Interviewer: The target is bacterial dTDP-4-dehydrorhamnose 3,5-epimerase: MDRELIEGVLVKELRIYPDARGYLMEILRDDDFGFFGEDAPFGQAYVTCVYPGVVKAWHAHRAQADRFTCVGGTARLVLYDGRPGSPTHGSVNQFVLGNLCPRLVLIPAGVQHGFTALGPEPALVLNIPTQSYDSLHPDEQRLDPRDNDIPFDWNRVDG

The starting minibinder is: SEDAEILAEARNVSELMDLMVEIAGGEDAARVIAAFEARLREFLAENPDFDFGSDEDREVLHEEMEPQAEAVLEAWRRRR

In silico complex, binder last:
């Protein structure tokens, strides 16, 4: 692949088990430590529902890593590496997430990220971060989706 | 074509979809992905014994779907 994966981003292919009633998609196991590293523990799990046409971006954390997948609909996940001194500083990565492209993406601390729904139905984006939310000491930084220096435009048609 | 050269970088179907949204961009990414997902669902319906756990089956899927990704992008470019 010519596109360089942002330093510290990890992509786990998810197993999906279909049958006549539907499917089971396995997301995170306690033995994923060999893949995500032993210092990437379970913090919490939550779902964000994104309606078509809505963009939720840009977010970064100072200490927490995120692990994102899409459990309903189809999502476009976009990452930007703005970390000072990173060997991949300035890189943008995009991922399509859903049951036809089942992956769990680890996003290290400091990497800006956002997502939107690609289909006509809402996207159900599951996050399993390495830390739980602390309302007294929030770990989130935000940038406006459009008013920023990130070289990515959520509305731009590139063709 | 240039799209075909870009798509050849994908290692699997998920990466084909990643590259398609990079190529189409913006608001057209949803249209392109919907069209591709429809073709992918047709393949799976015609191959009910397909095994997502099999490396061989996943390779066949990738090989079958790469030209489908190119066809979707070609159709999208003609309609813009």
């Amino acid at each position: 692949m010519d596109r360089e994966l942002i330093e510290g981003v990890l992509v786990k292919e998810l197993r999906i088990y279909p049958d006549a009633r539907g499917y089971l998609m396995e997301i995170l196991r306690d033995d994923d430590f060999g893949f995500f590293g032993e210092d990437a523990p379970f913090g919490q799990a939550y779902v964000t529902c994104v309606y078509p046409g809505v963009v939720k971006a840009w977010h970064a954390h100072r200490a927490q890593a995120d692990r994102f997948t899409c459990v309903g609909g189809t999502a476009r996940l976009v990452l930007y590496d703005g970390r000072p001194g990173s060997p991949t500083h300035g890189s943008v990565n995009q991922f399509v997430l859903g049951n036809l492209c089942p992956r769990l993406v680890l996003i290290p601390a400091g990497v800006q990220h956002g997502f939107t729904a690609l289909g006509p139905e809402p996207a159900l984006v599951l996050n399993i971060p390495t830390q739980s939310y602390d309302s007294l000491h929030p770990d989130e930084q935000r940038l406006d989706p459009r008013d920023n220096d990130i070289p990515f435009d959520w509305n731009r048609v590139d063709g | 074509s240039e799209d075909a050269e870009i798509l050849a970088e994908a290692r699997n179907v998920s990466e084909l979809m990643d590259l398609m949204v990079e190529i189409a961009g913006g608001e057209d990414a949803a249209r392109v992905i919907a069209a591709f997902e429809a073709r992918l669902r047709e393949f799976l319906a015609e191959n009910p014994d397909f095994d997502f756990g099999s490396d061989e089956d996943r390779e066949v899927l990738h090989e079958e779907m790469e030209p489908q990704a190119e066809a979707v992008l070609e159709a999208w470019r003609r309609r813009r």

Designer: All structures and binding changes here are computed predictions, unconfirmed by measurement.

Interviewer: What does D18Y+E27L do?

Designer: It is predicted to bind far worse, with no reliable placement on the target. Binder Asp18, in helix 2, lies against target Phe95, hydrogen-bonds to the Val96 backbone and forms a salt bridge with Arg103. Tyrosine removes that charge and adds bulk, which probably matters more than replacing the binder's peripheral Glu27 in helix 3.

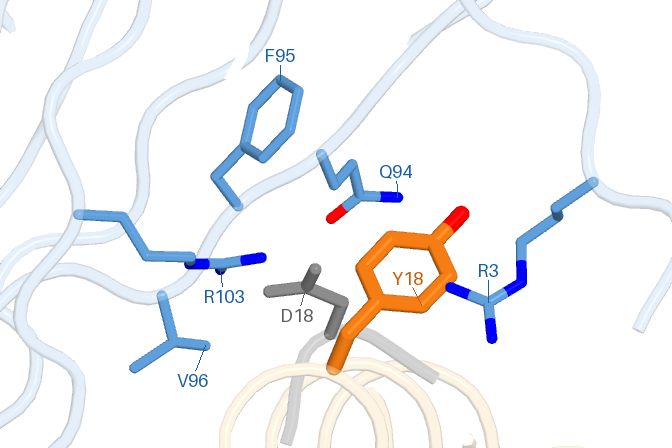
D18Y near target Phe95, Val96 and Arg103, with the old side chain gray, the new one orange and target residues blue. In every panel, a dashed line is a polar contact in that particular model; the text follows the consensus of the predictions, so the two can differ.

Interviewer: And S14D+E15D?

Designer: That also underperforms badly in silico, leaving the binding mode uncertain. In helix 2, Ser14 nestles against target Cys101 and Arg103, while the binder's Glu15 only grazes that arginine. A carboxylate may be hard to accommodate in the serine's place, even beside a positive charge.

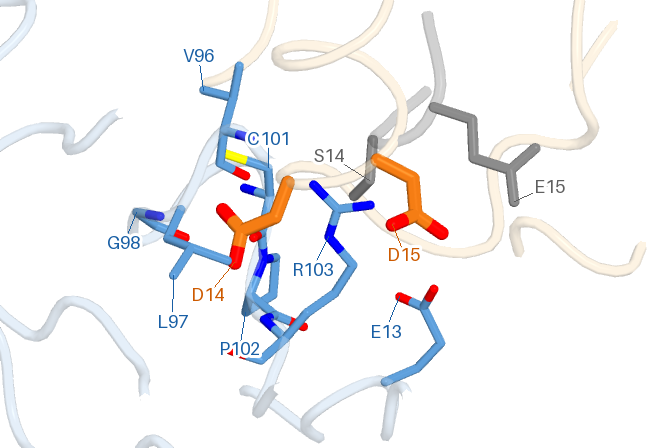
S14D+E15D overlaid on the earlier pose, near target Cys101 and Arg103.

Interviewer: How about E9Q+F52R?

Designer: This pair is predicted to bind better and becomes the working design. In helix 1, Gln9 keeps the glutamate's contact with target Met1 and adds a hydrogen bond to its backbone. Binder loop residue 52 trades packing against target Ile16 for a hydrogen bond to the Asn99 backbone. Both new side chains are hydrogen-bond donors, and either could explain the gain.

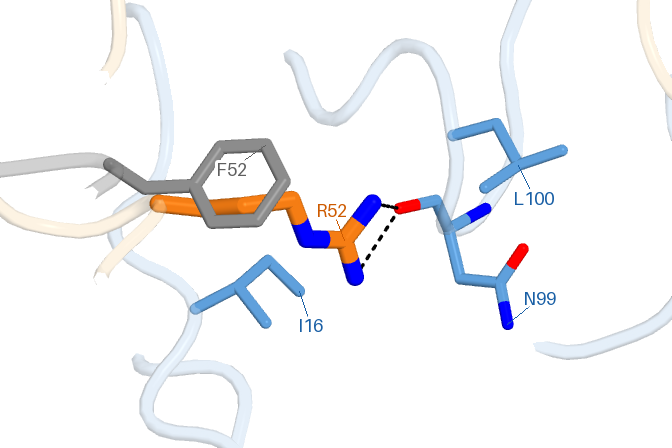
F52R beside target Ile16 and Asn99.

Interviewer: From there, what does S14D+R52Y give?

Designer: A much poorer predicted binder, with no dependable pose. Tyrosine replaces the arginine that reaches target Asn99, and aspartate again replaces the serine beside Cys101. The repetition casts suspicion on binder Asp14, although neither step isolates it.

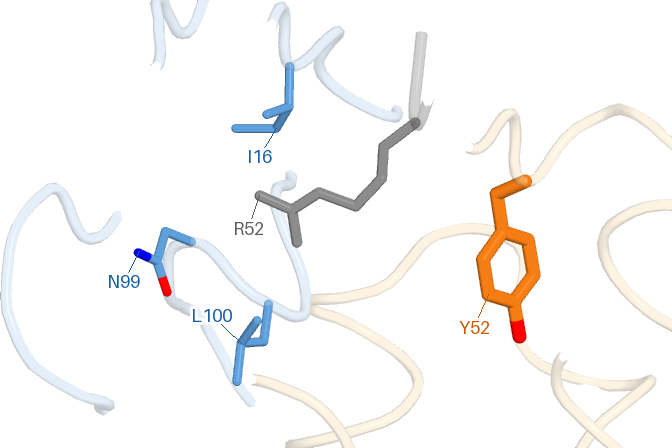
R52Y overlaid on the earlier pose, near target Ile16 and Asn99.

Interviewer: What about S14N+G26W?

Designer: It is predicted to bind much more weakly. Binder Asn14 keeps the serine's contacts and adds a hydrogen bond to target Glu13. In helix 3, Trp26 reaches target Arg76, Thr116, Phe152, Trp154 and Arg156, where glycine makes little contact. Binder Ala30 loses target Leu118, however, so the large ring may displace the helix.

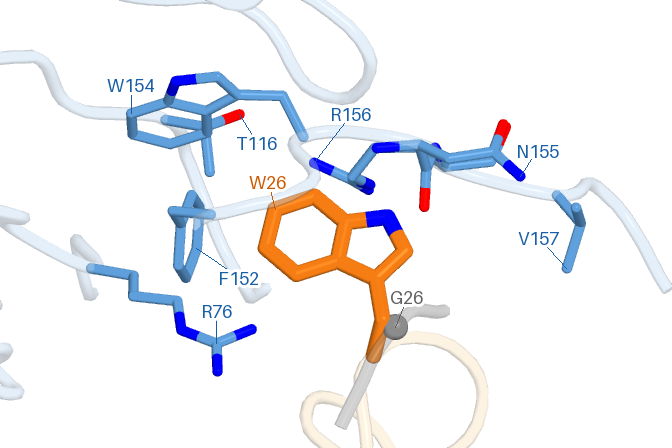
G26W among target Arg76, Phe152, Trp154 and Arg156.

Interviewer: How does E15D+E37A fare?

Designer: It is predicted to be deleterious. Binder residue 15 skims target Arg103 either way. The likelier cause is in helix 3, where Glu37 hydrogen-bonds to target Thr74 and rests against Leu100. Alanine loses the bond and most of that packing.

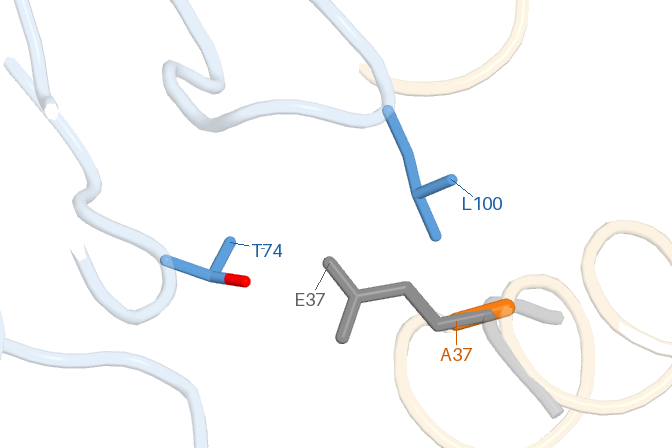
E37A beside target Thr74 and Leu100.

Interviewer: And R52P+R58W?

Designer: It underperforms the working design by a wide margin in silico. Binder Arg52 and, in helix 4, Arg58 hydrogen-bond to the target backbone at Asn99 and Leu14, respectively. Proline instead meets target Ile16 and Pro18, and tryptophan meets Pro102. These nonpolar contacts apparently cannot replace the polar ones.

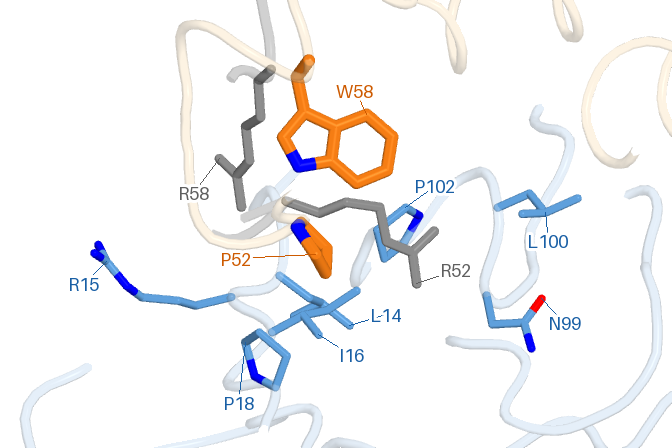
R52P+R58W near target Leu14, Ile16, Pro18, Asn99 and Pro102.

Interviewer: What happens with Q9L+N12Y?

Designer: It is predicted to bind far worse and cannot be placed with confidence. Leucine's side chain cannot reproduce the glutamine's hydrogen bond to target Met1. In the binder's loop, Asn12 hydrogen-bonds to target Glu13, and tyrosine may be too long for that geometry.

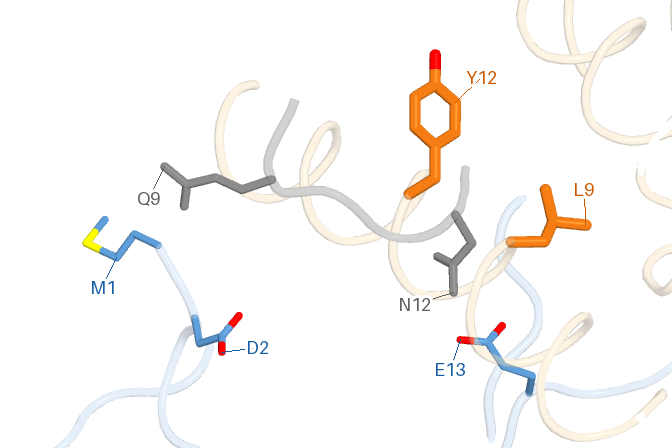
Q9L+N12Y overlaid on the earlier pose, near target Met1 and Glu13.

Interviewer: And with E22T+E37F?

Designer: That step is predicted to be strongly deleterious, with no trustworthy pose. Glu22, in helix 2, forms a salt bridge with target Arg3 and touches Gln94, whereas threonine is short and uncharged. Phenylalanine at binder position 37 cannot hydrogen-bond to target Thr74. Either loss could contribute.

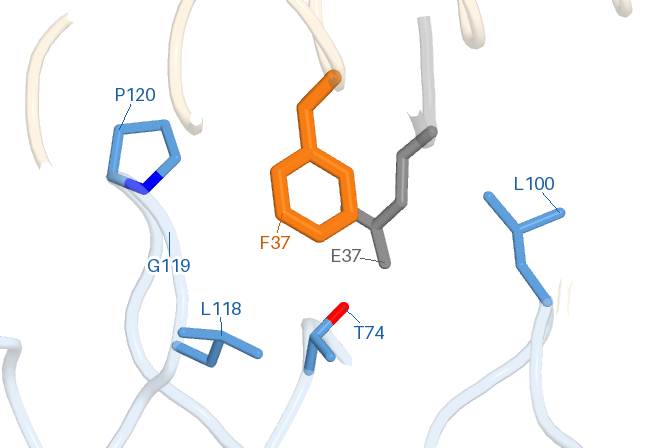
E37F near target Thr74, Leu100 and Leu118.

Interviewer: What does E27Q+I33K do?

Designer: It makes a poorer predicted binder. In helix 3, Gln27 stays peripheral, while Lys33 keeps the isoleucine's contact with target Leu118 and adds hydrogen bonds to its backbone and to Thr74. Elsewhere, some contacts form, but the hydrogen bond to target Met1 and the salt bridge with Arg3 disappear. Partly burying a charge may cost more than the new bonds return.

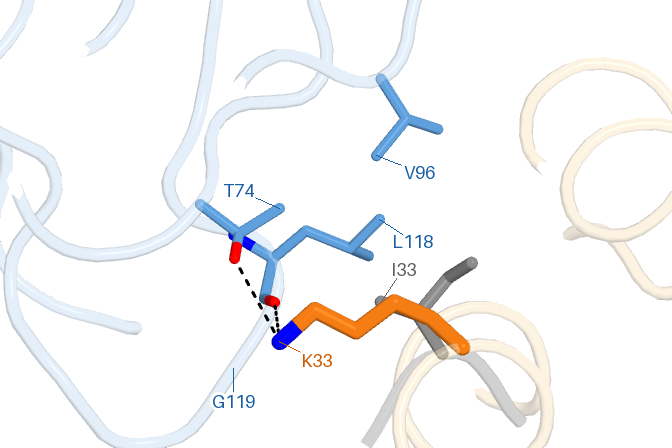
I33K beside target Thr74, Val96 and Leu118.

Interviewer: How about R41D+G53Y?

Designer: It is predicted to bind far more weakly, and its placement is uncertain. Arg41, in helix 3, lies against target Leu100, which a short aspartate would probably cover poorly. Binder Gly53 hydrogen-bonds through its backbone to target Arg15, and tyrosine could distort that loop.

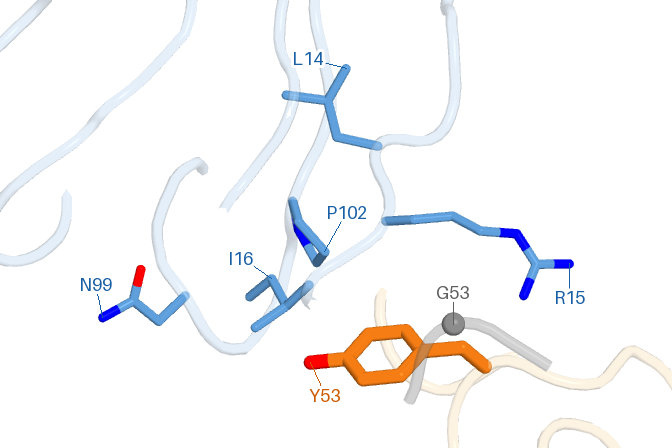
G53Y near target Arg15, Ile16 and Asn99.

Interviewer: And D18G+G53Q?

Designer: This is another much poorer predicted binder without a settled pose. Glycine strips away the side chain that engages target Phe95, Val96 and Arg103, while glutamine replaces the binder's flexible loop glycine. Both positions look sensitive, though neither changes alone.

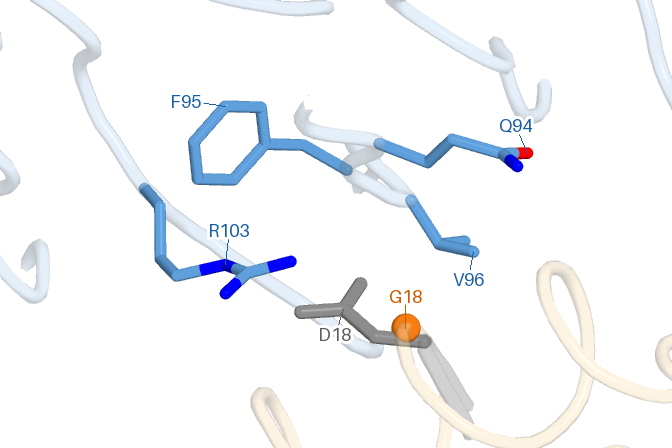
D18G beside target Phe95, Val96 and Arg103.

Interviewer: What comes of Q9M+E27D?

Designer: It underperforms in silico. Binder Met9 touches target Met1 without the glutamine's hydrogen bond, and binder Asp27 only brushes target Val157. Helix 2 gains contacts, but in helix 3, Ala30 and Arg41 lose target Leu118 and Leu100, which may outweigh them.

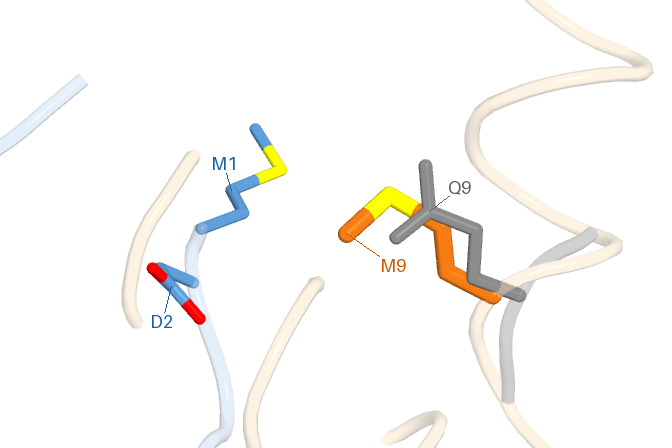
Q9M beside target Met1 and Asp2.

Interviewer: How does M17I+E27L compare?

Designer: It is predicted to bind worse, despite added packing. In helix 2, Ile17 keeps the methionine's contacts with target Val96 and Cys101 and adds Leu100, while binder Leu27 settles against target Val157. Hydrogen bonds to target Met1 and Thr74 vanish, as does binder Ala30's contact with target Leu118, suggesting a shifted fit.

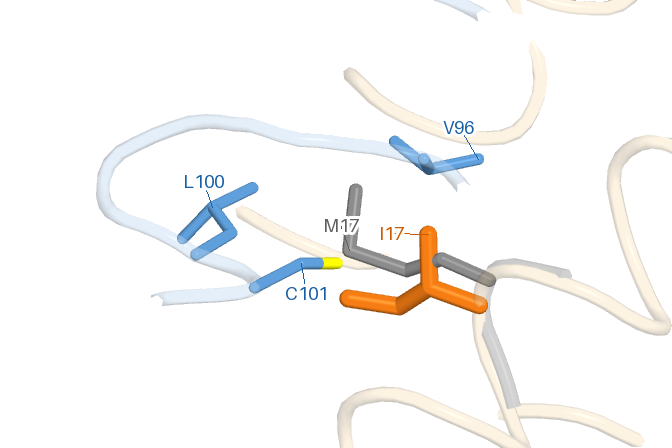
M17I among target Val96, Leu100 and Cys101.

Interviewer: What about E27A+L40V?

Designer: It outperforms the working design in silico and replaces it. Where the glutamate only grazes target Arg156, the alanine forms a backbone-to-backbone hydrogen bond with it and fits against Asn155 and Val157. A small side chain may let that target loop come closer. Further along helix 3, Val40 retains the leucine's contact with target Leu100. The hydrogen bond to target Met1 is lost, and neither mutation can take sole credit for the net gain.

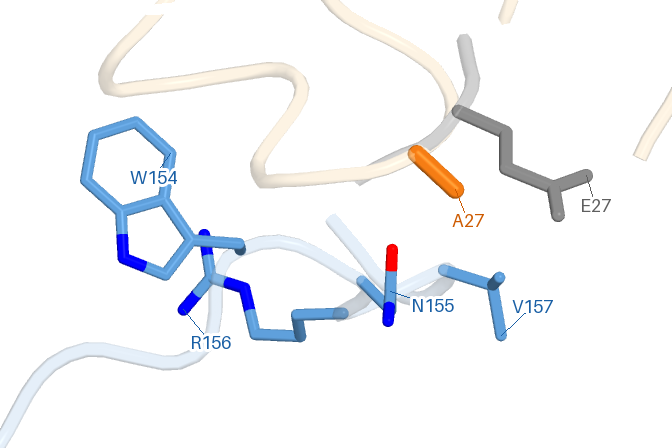
E27A beside target Asn155, Arg156 and Val157.

Interviewer: And M17K+A24K?

Designer: The pair is predicted to be highly deleterious, with no reliable docking. Both mutations lie in helix 2. Lysine at 17 would put a charge where methionine covers target Val96 and Cys101. At 24, where alanine scarcely reaches target Arg156, lysine might repel that arginine.

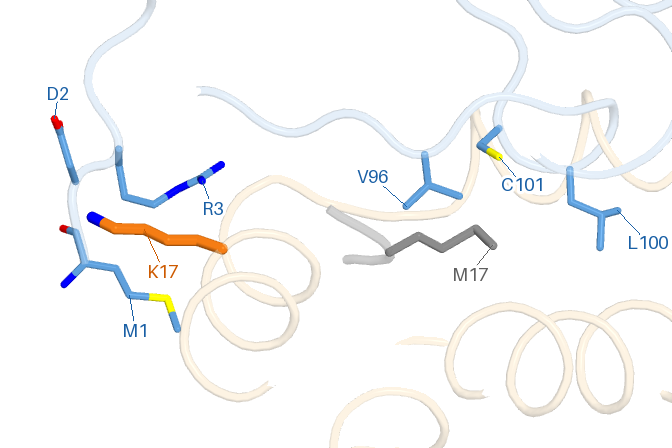
M17K overlaid on the earlier pose, near target Val96, Leu100 and Cys101.

Interviewer: Which design comes out best overall?

Designer: The one carrying E9Q+E27A+L40V+F52R, which has a confidently modelled interface and is predicted to bind more tightly than the start: SEDAEILAQARNVSELMDLMVEIAGGADAARVIAAFEARVREFLAENPDFDRGSDEDREVLHEEMEPQAEAVLEAWRRRR

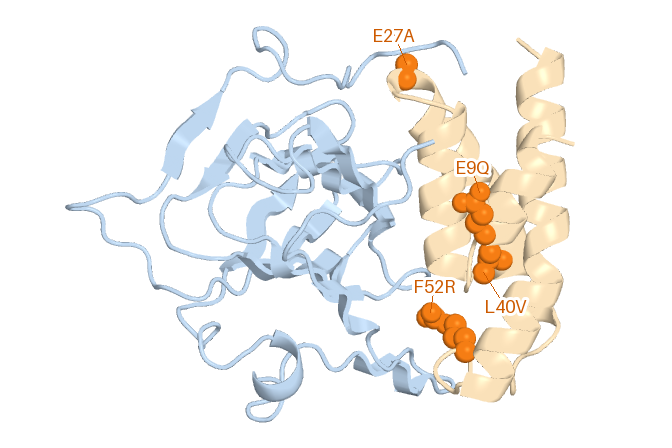
The final complex, with the target pale blue, the binder pale orange and the E9Q+E27A+L40V+F52R side chains as orange spheres.

Interviewer: So what does this target want from a binder?

Designer: The predictions favor nonpolar packing from helices 2 and 3. Binder Met17, Val21, Ala30, Ile33 and Val40, helped by the long Arg41 side chain, cover target Val96, Leu100, Cys101 and Leu118. Around that patch, they favor acidic side chains at binder positions 18, 22 and 37, facing target Arg103, Arg3 and Thr74. Binder Asn12 and Arg52 supply hydrogen-bond donors for target Glu13 and Asn99. Small residues appear to suit binder positions 14, 26, 27 and 53, where the chains approach closely.

Because the mutations come in pairs, these preferences are inferences. The predictions argue against charges at binder positions 14, 17 and 33, bulk in place of Gly26 or Gly53, and trading hydrogen bonds or salt bridges for extra hydrophobic contact.